# Nanobody variants against toxin RelG

The target is the bacterial toxin RelG: MVLYKILWKKSAEKDLKNIPHKLINRIIEVIDSLSKNPLPPRVRKITGSVNLYRLRIGDYRIIYEVNSNIKNVMIIYIRNRKDVYK

The starting nanobody, numbered sequentially along its chain: EVQLVESGGGVVQPGGSLRLSCAASGFTISSKGMYWYRQAAGIERELIASIVAIGFTYYADSVKGRFTISRDNSENTMYLQMNSLRAEDTGLYYCVKIDYLDLYDFDAPEIEHWGQGTLVTVSS

The predicted pose of the binder on its target:
Amino acid sequence: MVLYKILWKKSAEKDLKNIPHKLINRIIEVIDSLSKNPLPPRVRKITGSVNLYRLRIGDYRIIYEVNSNIKNVMIIYIRNRKDVYK
Amino acid sequence: EVQLVESGGGVVQPGGSLRLSCAASGFTISSKGMYWYRQAAGIERELIASIVAIGFTYYADSVKGRFTISRDNSENTMYLQMNSLRAEDTGLYYCVKIDYLDLYDFDAPEIEHWGQGTLVTVSS
Repeated sequence: MVLYKILWKKSAEKDLKNIPHKLINRIIEVIDSLSKNPLPPRVRKITGSVNLYRLRIGDYRIIYEVNSNIKNVMIIYIRNRKDVYK
Repeated sequence: EVQLVESGGGVVQPGGSLRLSCAASGFTISSKGMYWYRQAAGIERELIASIVAIGFTYYADSVKGRFTISRDNSENTMYLQMNSLRAEDTGLYYCVKIDYLDLYDFDAPEIEHWGQGTLVTVSS
């Protein structure tokens, strides 16, 4: 089994500060699960992108990039549904 | 079969220190978020500290700077180091693990695993 390395953009690290403490553990467990399967059920590829994906978790959206060549998952944003810019 | 067993409680003088342990079985502690709650007499259970899988820690304001949560993965054990203890820290201390029946569905039920608790008494 090949594990993906989870990397974090500074933007995603900052987004964690806006998440209630009761939810952070669960969101981190979701993100950790991406190392074993970067494309879990319910993930959607972002239209018009090569490698960007959106995973819906409660009221939050996790935006991440998968690079299958080097086995990296890059966490870009973790934002409340209401705060996502269109 | 998830089991959580707290230990290390006792009677201590104000300003003293205690280290609580939570021995875990039935899962690997390093891969999960874990919590410490306390309950003083006549008060609802209070979340006082947590540690997530990647090592981030969170503390209630009432204990921040005095308490430290940690874990030892080789012993499958979580700890709470309590320093500068005060009378208001008296209470029953629980370690807690939450299992999600569907990690991705916040509407799905959760299973809470609680230890039996260990009593901390801070008395002058």

All structures and outcomes here come from computed predictions, and none from measurement.

## CDR3 against the target helix

Problem: Is the variant with binder Tyr100 to Lys and Glu110 to Asp predicted to bind more tightly or more loosely than the starting design?

Solution: More loosely. Tyr100 originally rests against target Arg26 and Glu29, while Glu110 only grazes Arg26. The variant cannot be placed reliably, so its contacts are unknown, and the start remains the running best.

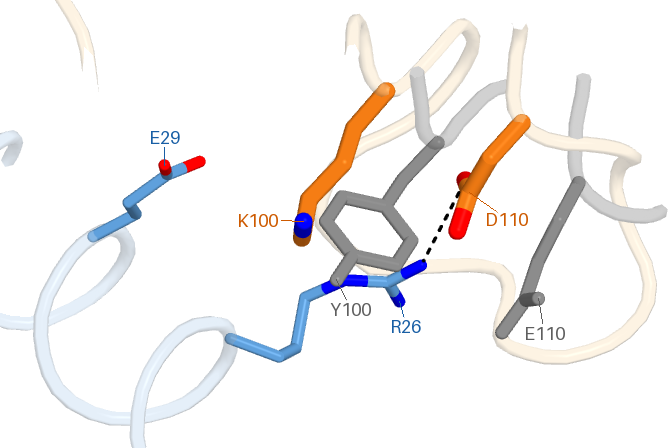
Binder Tyr100 to Lys and Glu110 to Asp, with old side chains gray, new ones orange, and target Arg26 and Glu29 blue. Dashes in these pictures mark polar contacts in a single prediction; a bond that most other predictions lack is treated as absent in the text.

Problem: True or false: binder Tyr100 to Arg strengthens predicted binding.

Solution: False; predicted binding gets weaker, and no dependable pose emerges. Arginine could in principle pair with target Glu29, but it also brings positive charge near target Arg26. A neutral ring may suit this mixed surface better.

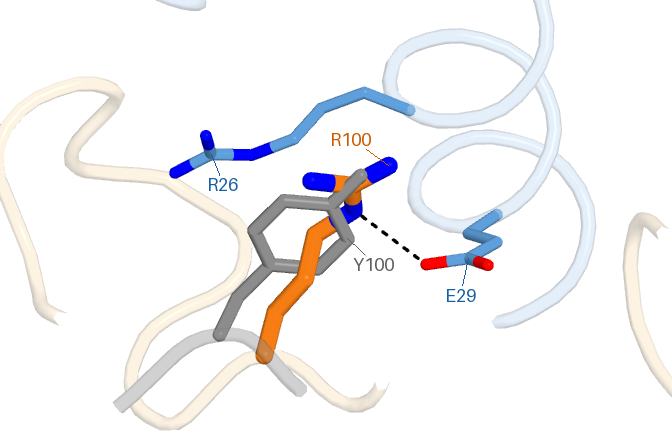
Binder Tyr100 to Arg, beside target Arg26 and Glu29.

Problem: Describe how the variant with binder Tyr100 to Asp and Asp105 to Trp is expected to bind compared with the running best.

Solution: It is expected to bind more weakly. The edits remove the ring lying on target Arg26 and Glu29 and add bulk where the binder backbone hydrogen-bonds to Arg26. Either could be costly, and the new arrangement is uncertain.

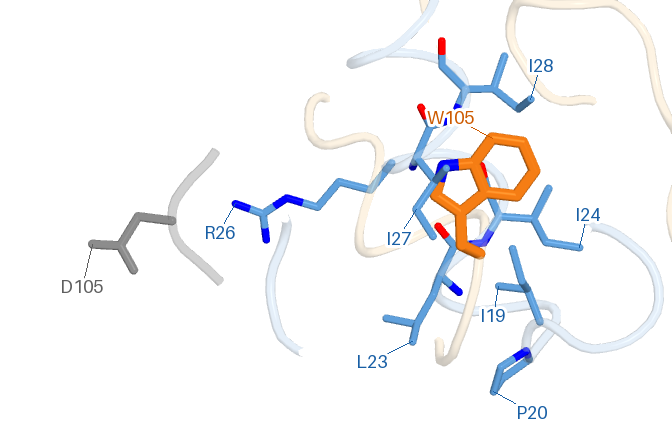
Binder Asp105 to Trp, with the variant laid onto the earlier pose near target Leu23, Arg26 and Ile27.

Problem: Does binder Leu103 to Thr improve predicted affinity?

Solution: No, predicted affinity drops. Leu103 lies against target Glu29 and Val30, and its backbone hydrogen-bonds to target Arg26. The variant has no trustworthy placement, but the shorter, more polar threonine probably covers this patch less well.

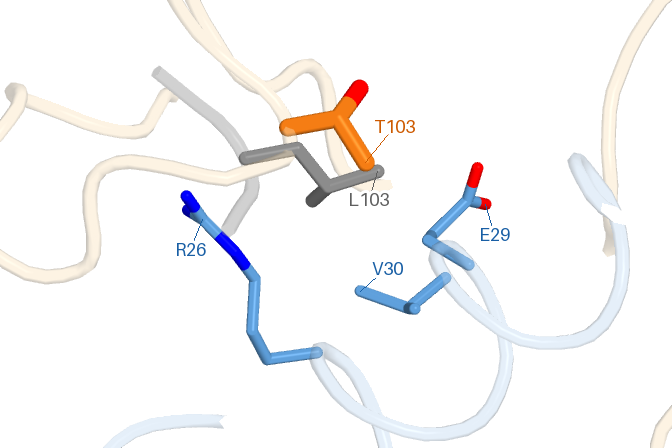
Binder Leu103 to Thr, with target Arg26, Glu29 and Val30.

Problem: Would binder Leu103 to Phe with Tyr104 to Val strengthen the modelled grip?

Solution: No, the modelled grip weakens, and the pose is unresolved. In the running best, Tyr104 touches target Val30, Pro40, Leu55 and Ile57 and hydrogen-bonds to target Ser33. Valine may be too small for that largely hydrophobic site, though the Leu103 edit could also contribute.

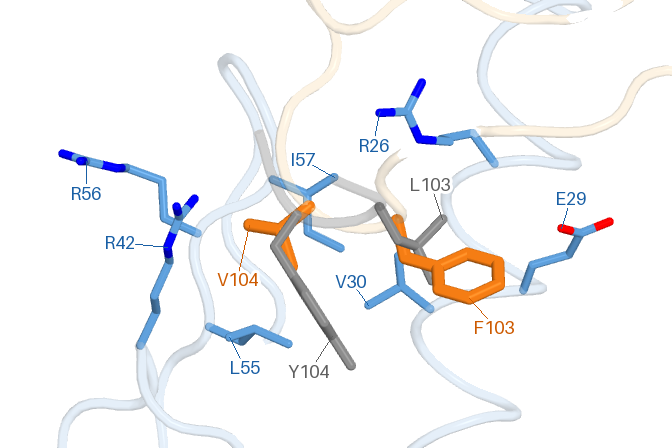
Binder Leu103 to Phe and Tyr104 to Val, near target Glu29, Val30, Leu55 and Ile57.

Problem: Would predicted binding be better or worse after binder Leu103 to Asn and Phe106 to Tyr?

Solution: Worse, apparently. Leu103 covers target Glu29 and Val30, and Phe106 meets target Leu23, Arg26, Ile57 and Gly58. Both edits add polarity, but their effects cannot be separated, and the new contacts are undetermined.

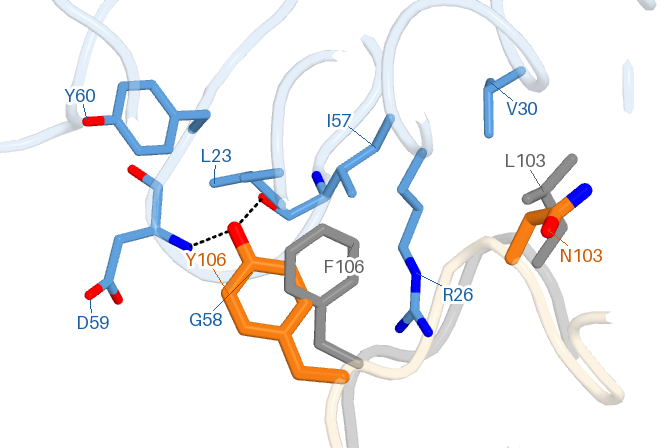
Binder Leu103 to Asn and Phe106 to Tyr, near target Leu23, Arg26, Val30 and Ile57.

## CDR1 and CDR2 contacts

Problem: Is the variant with binder Ala53 to Ser predicted to bind more tightly or more loosely than the running best?

Solution: More tightly, and it becomes the running best. Ala53 in CDR2 has no lasting target contact, whereas serine hydrogen-bonds to target Asp32. The backbone of binder Gly33 also gains a hydrogen bond to target Asn25. The hydroxyl likely helps by giving the carboxylate a partner while adding little bulk.

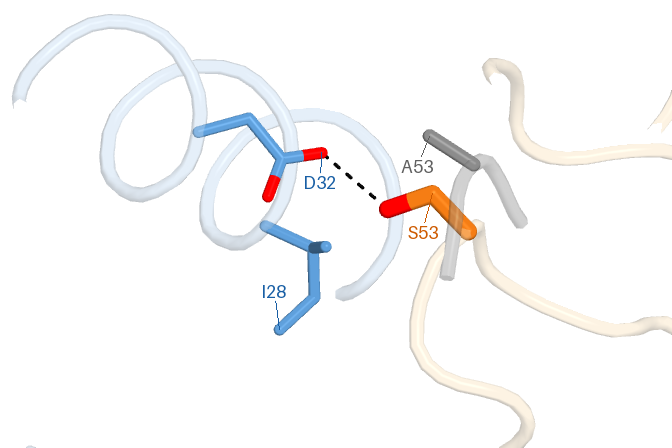
Binder Ala53 to Ser, beside target Ile28 and Asp32.

Problem: True or false: binder Ser31 to His with Tyr58 to His strengthens computed binding.

Solution: False; computed binding gets weaker. Position 31 in CDR1 makes no consistent contact either way. His58 in CDR2 keeps tyrosine's contact with target His21 and adds target Ile24, while binder Gly33 loses its bond to target Asn25. These mixed changes do not clearly explain the drop.

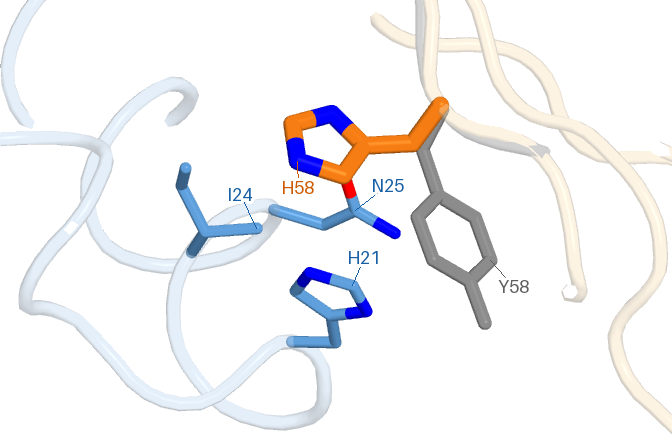
Binder Tyr58 to His, with the old binder laid onto the new pose near target His21, Ile24 and Asn25.

## CDR3 and its neighbouring loops

Problem: Describe the expected binding of the variant with binder Ser53 to Phe and Tyr100 to Phe, compared with the running best.

Solution: It is expected to bind far more weakly, with no reliable pose. Phe53 cannot make serine's hydrogen bond to target Asp32 and may crowd the site. Phe100 lacks the hydroxyl of the ring lying on target Arg26 and Glu29. Either edit could be responsible.

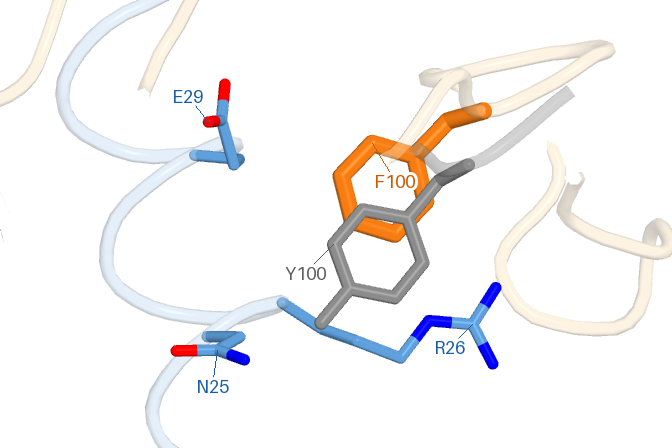
Binder Tyr100 to Phe, with target Asn25, Arg26 and Glu29.

Problem: Can you tell whether binder Leu103 to Tyr improves predicted affinity?

Solution: Predicted affinity drops. Tyrosine keeps leucine's contacts and adds a hydrogen bond to target Glu29. Binder Gly33 and Tyr104 gain backbone bonds to target Glu29 and Gly58 respectively, and binder Phe106 reaches target Tyr60. However, binder Tyr100 leaves target Glu29, and Tyr104 loses target Ser33 and Pro40. The larger ring seems to disturb its neighbours more than the new contacts repay.

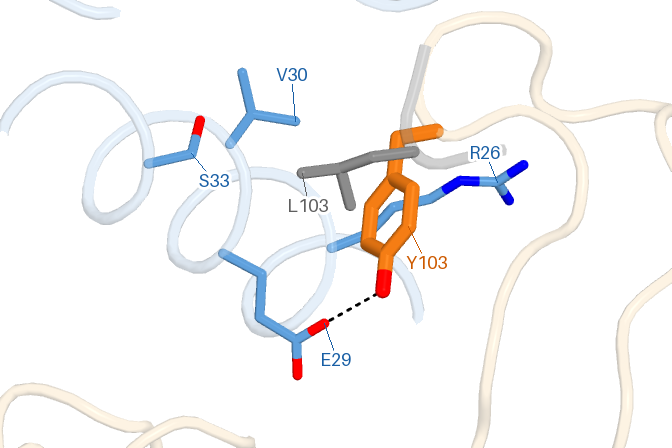
Binder Leu103 to Tyr, with target Arg26, Glu29, Val30 and Ser33.

Problem: Would binder Tyr104 to Leu with Asp105 to Tyr strengthen the modelled grip?

Solution: No, the modelled grip weakens greatly, leaving the binder's position in doubt. Leucine replaces the ring that touches target Val30, Pro40 and Ile57, and cannot bond to target Ser33. Tyr105 removes a negative charge near target Arg26. Both shape and charge may matter.

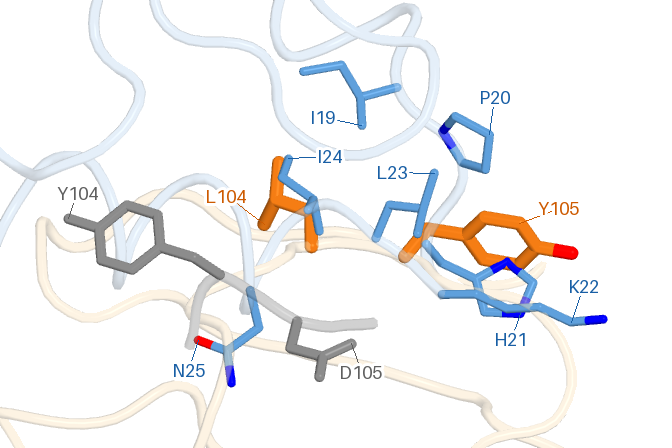
Binder Tyr104 to Leu and Asp105 to Tyr, with the variant laid onto the earlier pose and target Ile19 through Asn25 drawn.

Problem: Would predicted binding be better or worse after binder Gly33 to Ser and Asp102 to Glu?

Solution: Far worse. Both original residues hydrogen-bond through their backbones, Gly33 to target Asn25 and Asp102 to target Arg26. Larger side chains might disrupt those close approaches, but the variant's geometry is too uncertain to confirm this.

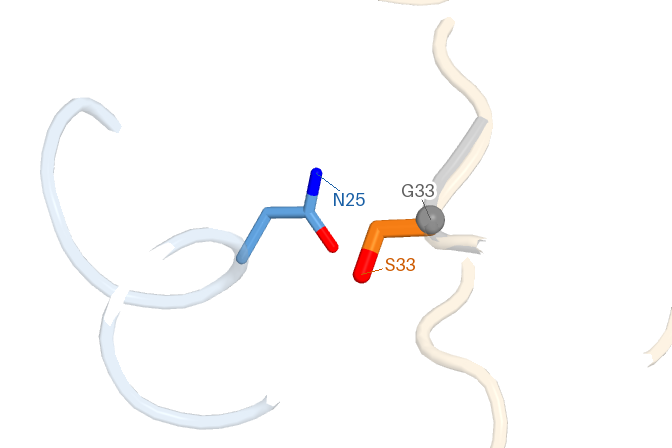
Binder Gly33 to Ser, with the variant laid onto the earlier pose beside target Asn25.

Problem: Is the variant with binder Tyr35 to Ala and Phe106 to Gln predicted to bind more tightly or more loosely than the running best?

Solution: Much more loosely, and it finds no convincing placement. Tyr35 in CDR1 leans on target Asn25, while Phe106 covers target Leu23, Arg26, Ile57 and Gly58. Removing both rings probably sacrifices packing at two sites.

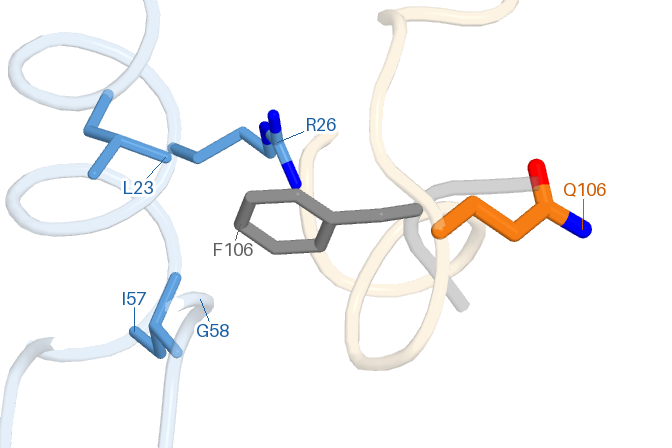
Binder Phe106 to Gln, with target Leu23, Arg26, Ile57 and Gly58.

Problem: True or false: binder Tyr104 to Phe with Phe106 to Tyr strengthens computed binding.

Solution: True, computed binding improves, and both edits join Ser53 in the running best. Phe104 keeps target Val30 and Pro40, loses target Ser33 and Ile57, and gains a backbone hydrogen bond to target Arg42. Tyr106 retains only target Gly58. The hydrophobic site at 104 may prefer a ring without a hydroxyl, but neither edit is isolated, and the contacts alone do not explain the gain.

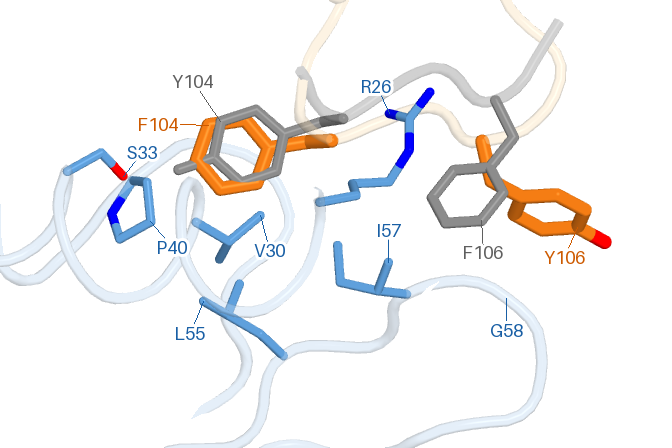
Binder Tyr104 to Phe and Phe106 to Tyr, near target Val30, Ser33, Pro40 and Gly58.

## Around target Asn25 and the flanking hydrophobic patches

Problem: Describe how the variant with binder Val52 to Tyr and Phe104 to Tyr is expected to bind compared with the running best.

Solution: It is expected to bind more weakly. Tyr52 in CDR2 adds target Ile24 to valine's contacts with Asn25 and Ile28. Tyr104 regains target Ser33 but loses the backbone bond to target Arg42, and binder Lys32 forms a salt bridge with target Glu29. Bulk at 52 or the restored hydroxyl at 104 might outweigh the additions.

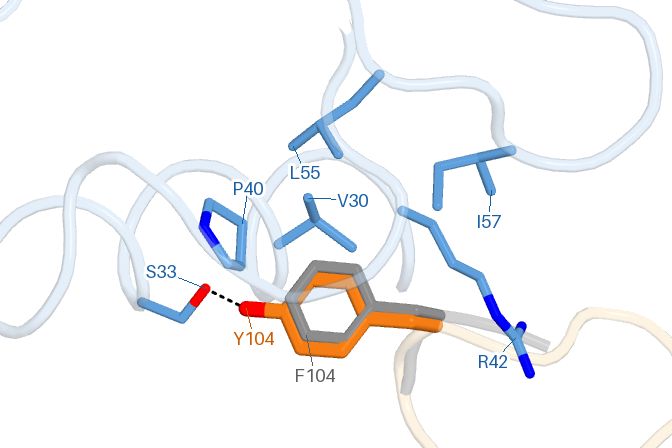
Binder Phe104 to Tyr, near target Val30, Ser33, Pro40 and Arg42.

Problem: Does binder Val52 to Asn improve predicted affinity?

Solution: No, predicted affinity is about steady, so Val52 stays. Asparagine still touches target Asn25 and Ile28 and adds a hydrogen bond to Asn25. Binder Phe104 reaches target Leu55, and binder Asp105 forms a salt bridge with target Arg42. Meanwhile, binder Gly33 and Tyr100 lose their bonds to Asn25, and Tyr100 loses another to the target Arg26 backbone. Gains and losses appear to cancel.

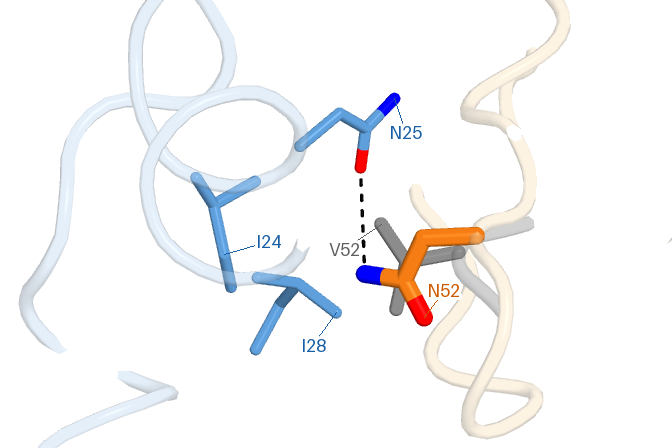
Binder Val52 to Asn, with target Ile24, Asn25 and Ile28.

Problem: Would binder Lys32 to Tyr strengthen the modelled grip?

Solution: No, the modelled grip weakens sharply. Lys32 in CDR1 only brushes target Asn25 and Glu29, and tyrosine brushes Glu29 alone. Binder Gly33 and Tyr100 lose their bonds to Asn25, and binder Ile54 leaves target Trp8, although Phe104 and Asp105 gain the same contacts as in the previous variant. Losing positive charge near Glu29 may contribute, but the contacts do not readily explain so large a drop.

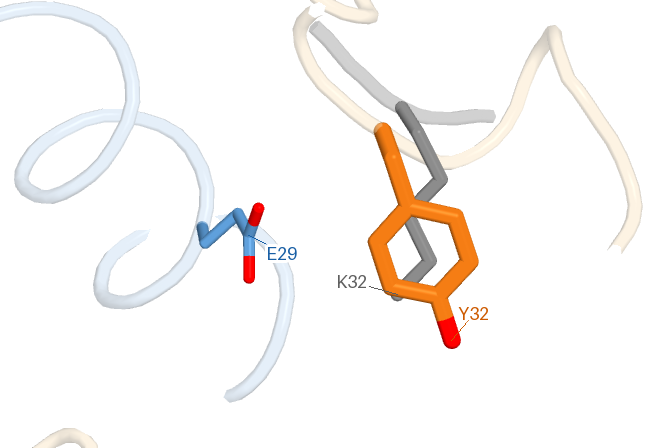
Binder Lys32 to Tyr, beside target Glu29.

Problem: Would predicted binding be better or worse after binder Phe56 to Leu and Tyr106 to Pro?

Solution: Better, and both edits are kept. Leu56 in CDR2 holds target Leu16 and adds Ile24. Where Tyr106 meets only target Gly58, proline also reaches Leu23, Arg26 and Ile57, and binder Phe104 regains target Ile57. Compact nonpolar side chains may let the surfaces fit more closely, though the credit belongs to the pair.

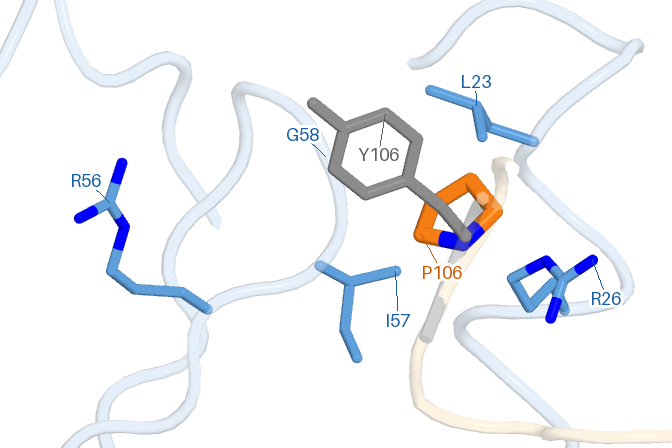
Binder Tyr106 to Pro, near target Leu23, Arg26, Ile57 and Gly58.

## The whole interface

The overall best design carries Ala53 to Ser, Phe56 to Leu, Tyr104 to Phe and Phe106 to Pro. It is predicted to bind far better than the start, with a confidently modelled interface.

Its sequence: EVQLVESGGGVVQPGGSLRLSCAASGFTISSKGMYWYRQAAGIERELIASIVSIGLTYYADSVKGRFTISRDNSENTMYLQMNSLRAEDTGLYYCVKIDYLDLFDPDAPEIEHWGQGTLVTVSS

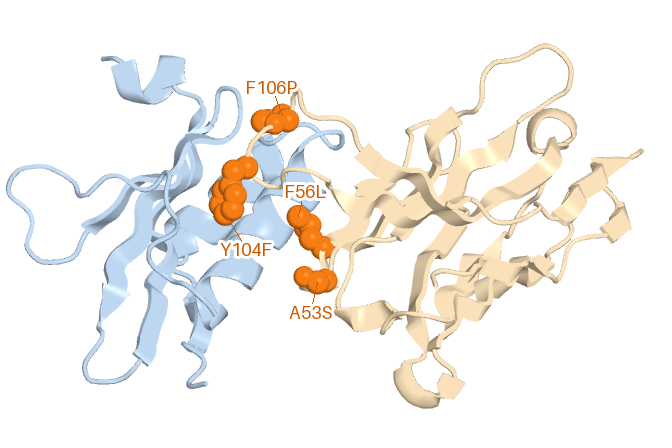
The final complex, with the target pale blue, the binder pale orange and side chains that differ from the start as orange spheres.

The predictions favor a binder that hydrogen-bonds along RelG's helix at Asn25, Arg26 and Asp32 and covers the nonpolar patches beside it. In CDR3, the backbones of Asp102, Leu103 and Asp105 hold target Arg26, while Glu110 and Asp102 form salt bridges with target Arg26 and Arg42 respectively. The favored side chains are tyrosine at 100, leucine at 103 and an aromatic ring at 104, with Phe104 and Pro106 in the best combination. In CDR2, the predictions favor a small hydrogen-bond donor at 53 and nonpolar packing from Ile54 and Leu56, while 52 accepts valine or asparagine.

The clearest edits to avoid in the binder are arginine at 100, threonine or tyrosine at 103, and especially tyrosine in place of Lys32. Paired edits also suggest, less directly, keeping Gly33 and Tyr35 and avoiding bulky rings at 53 and 105 or aliphatic side chains at 104.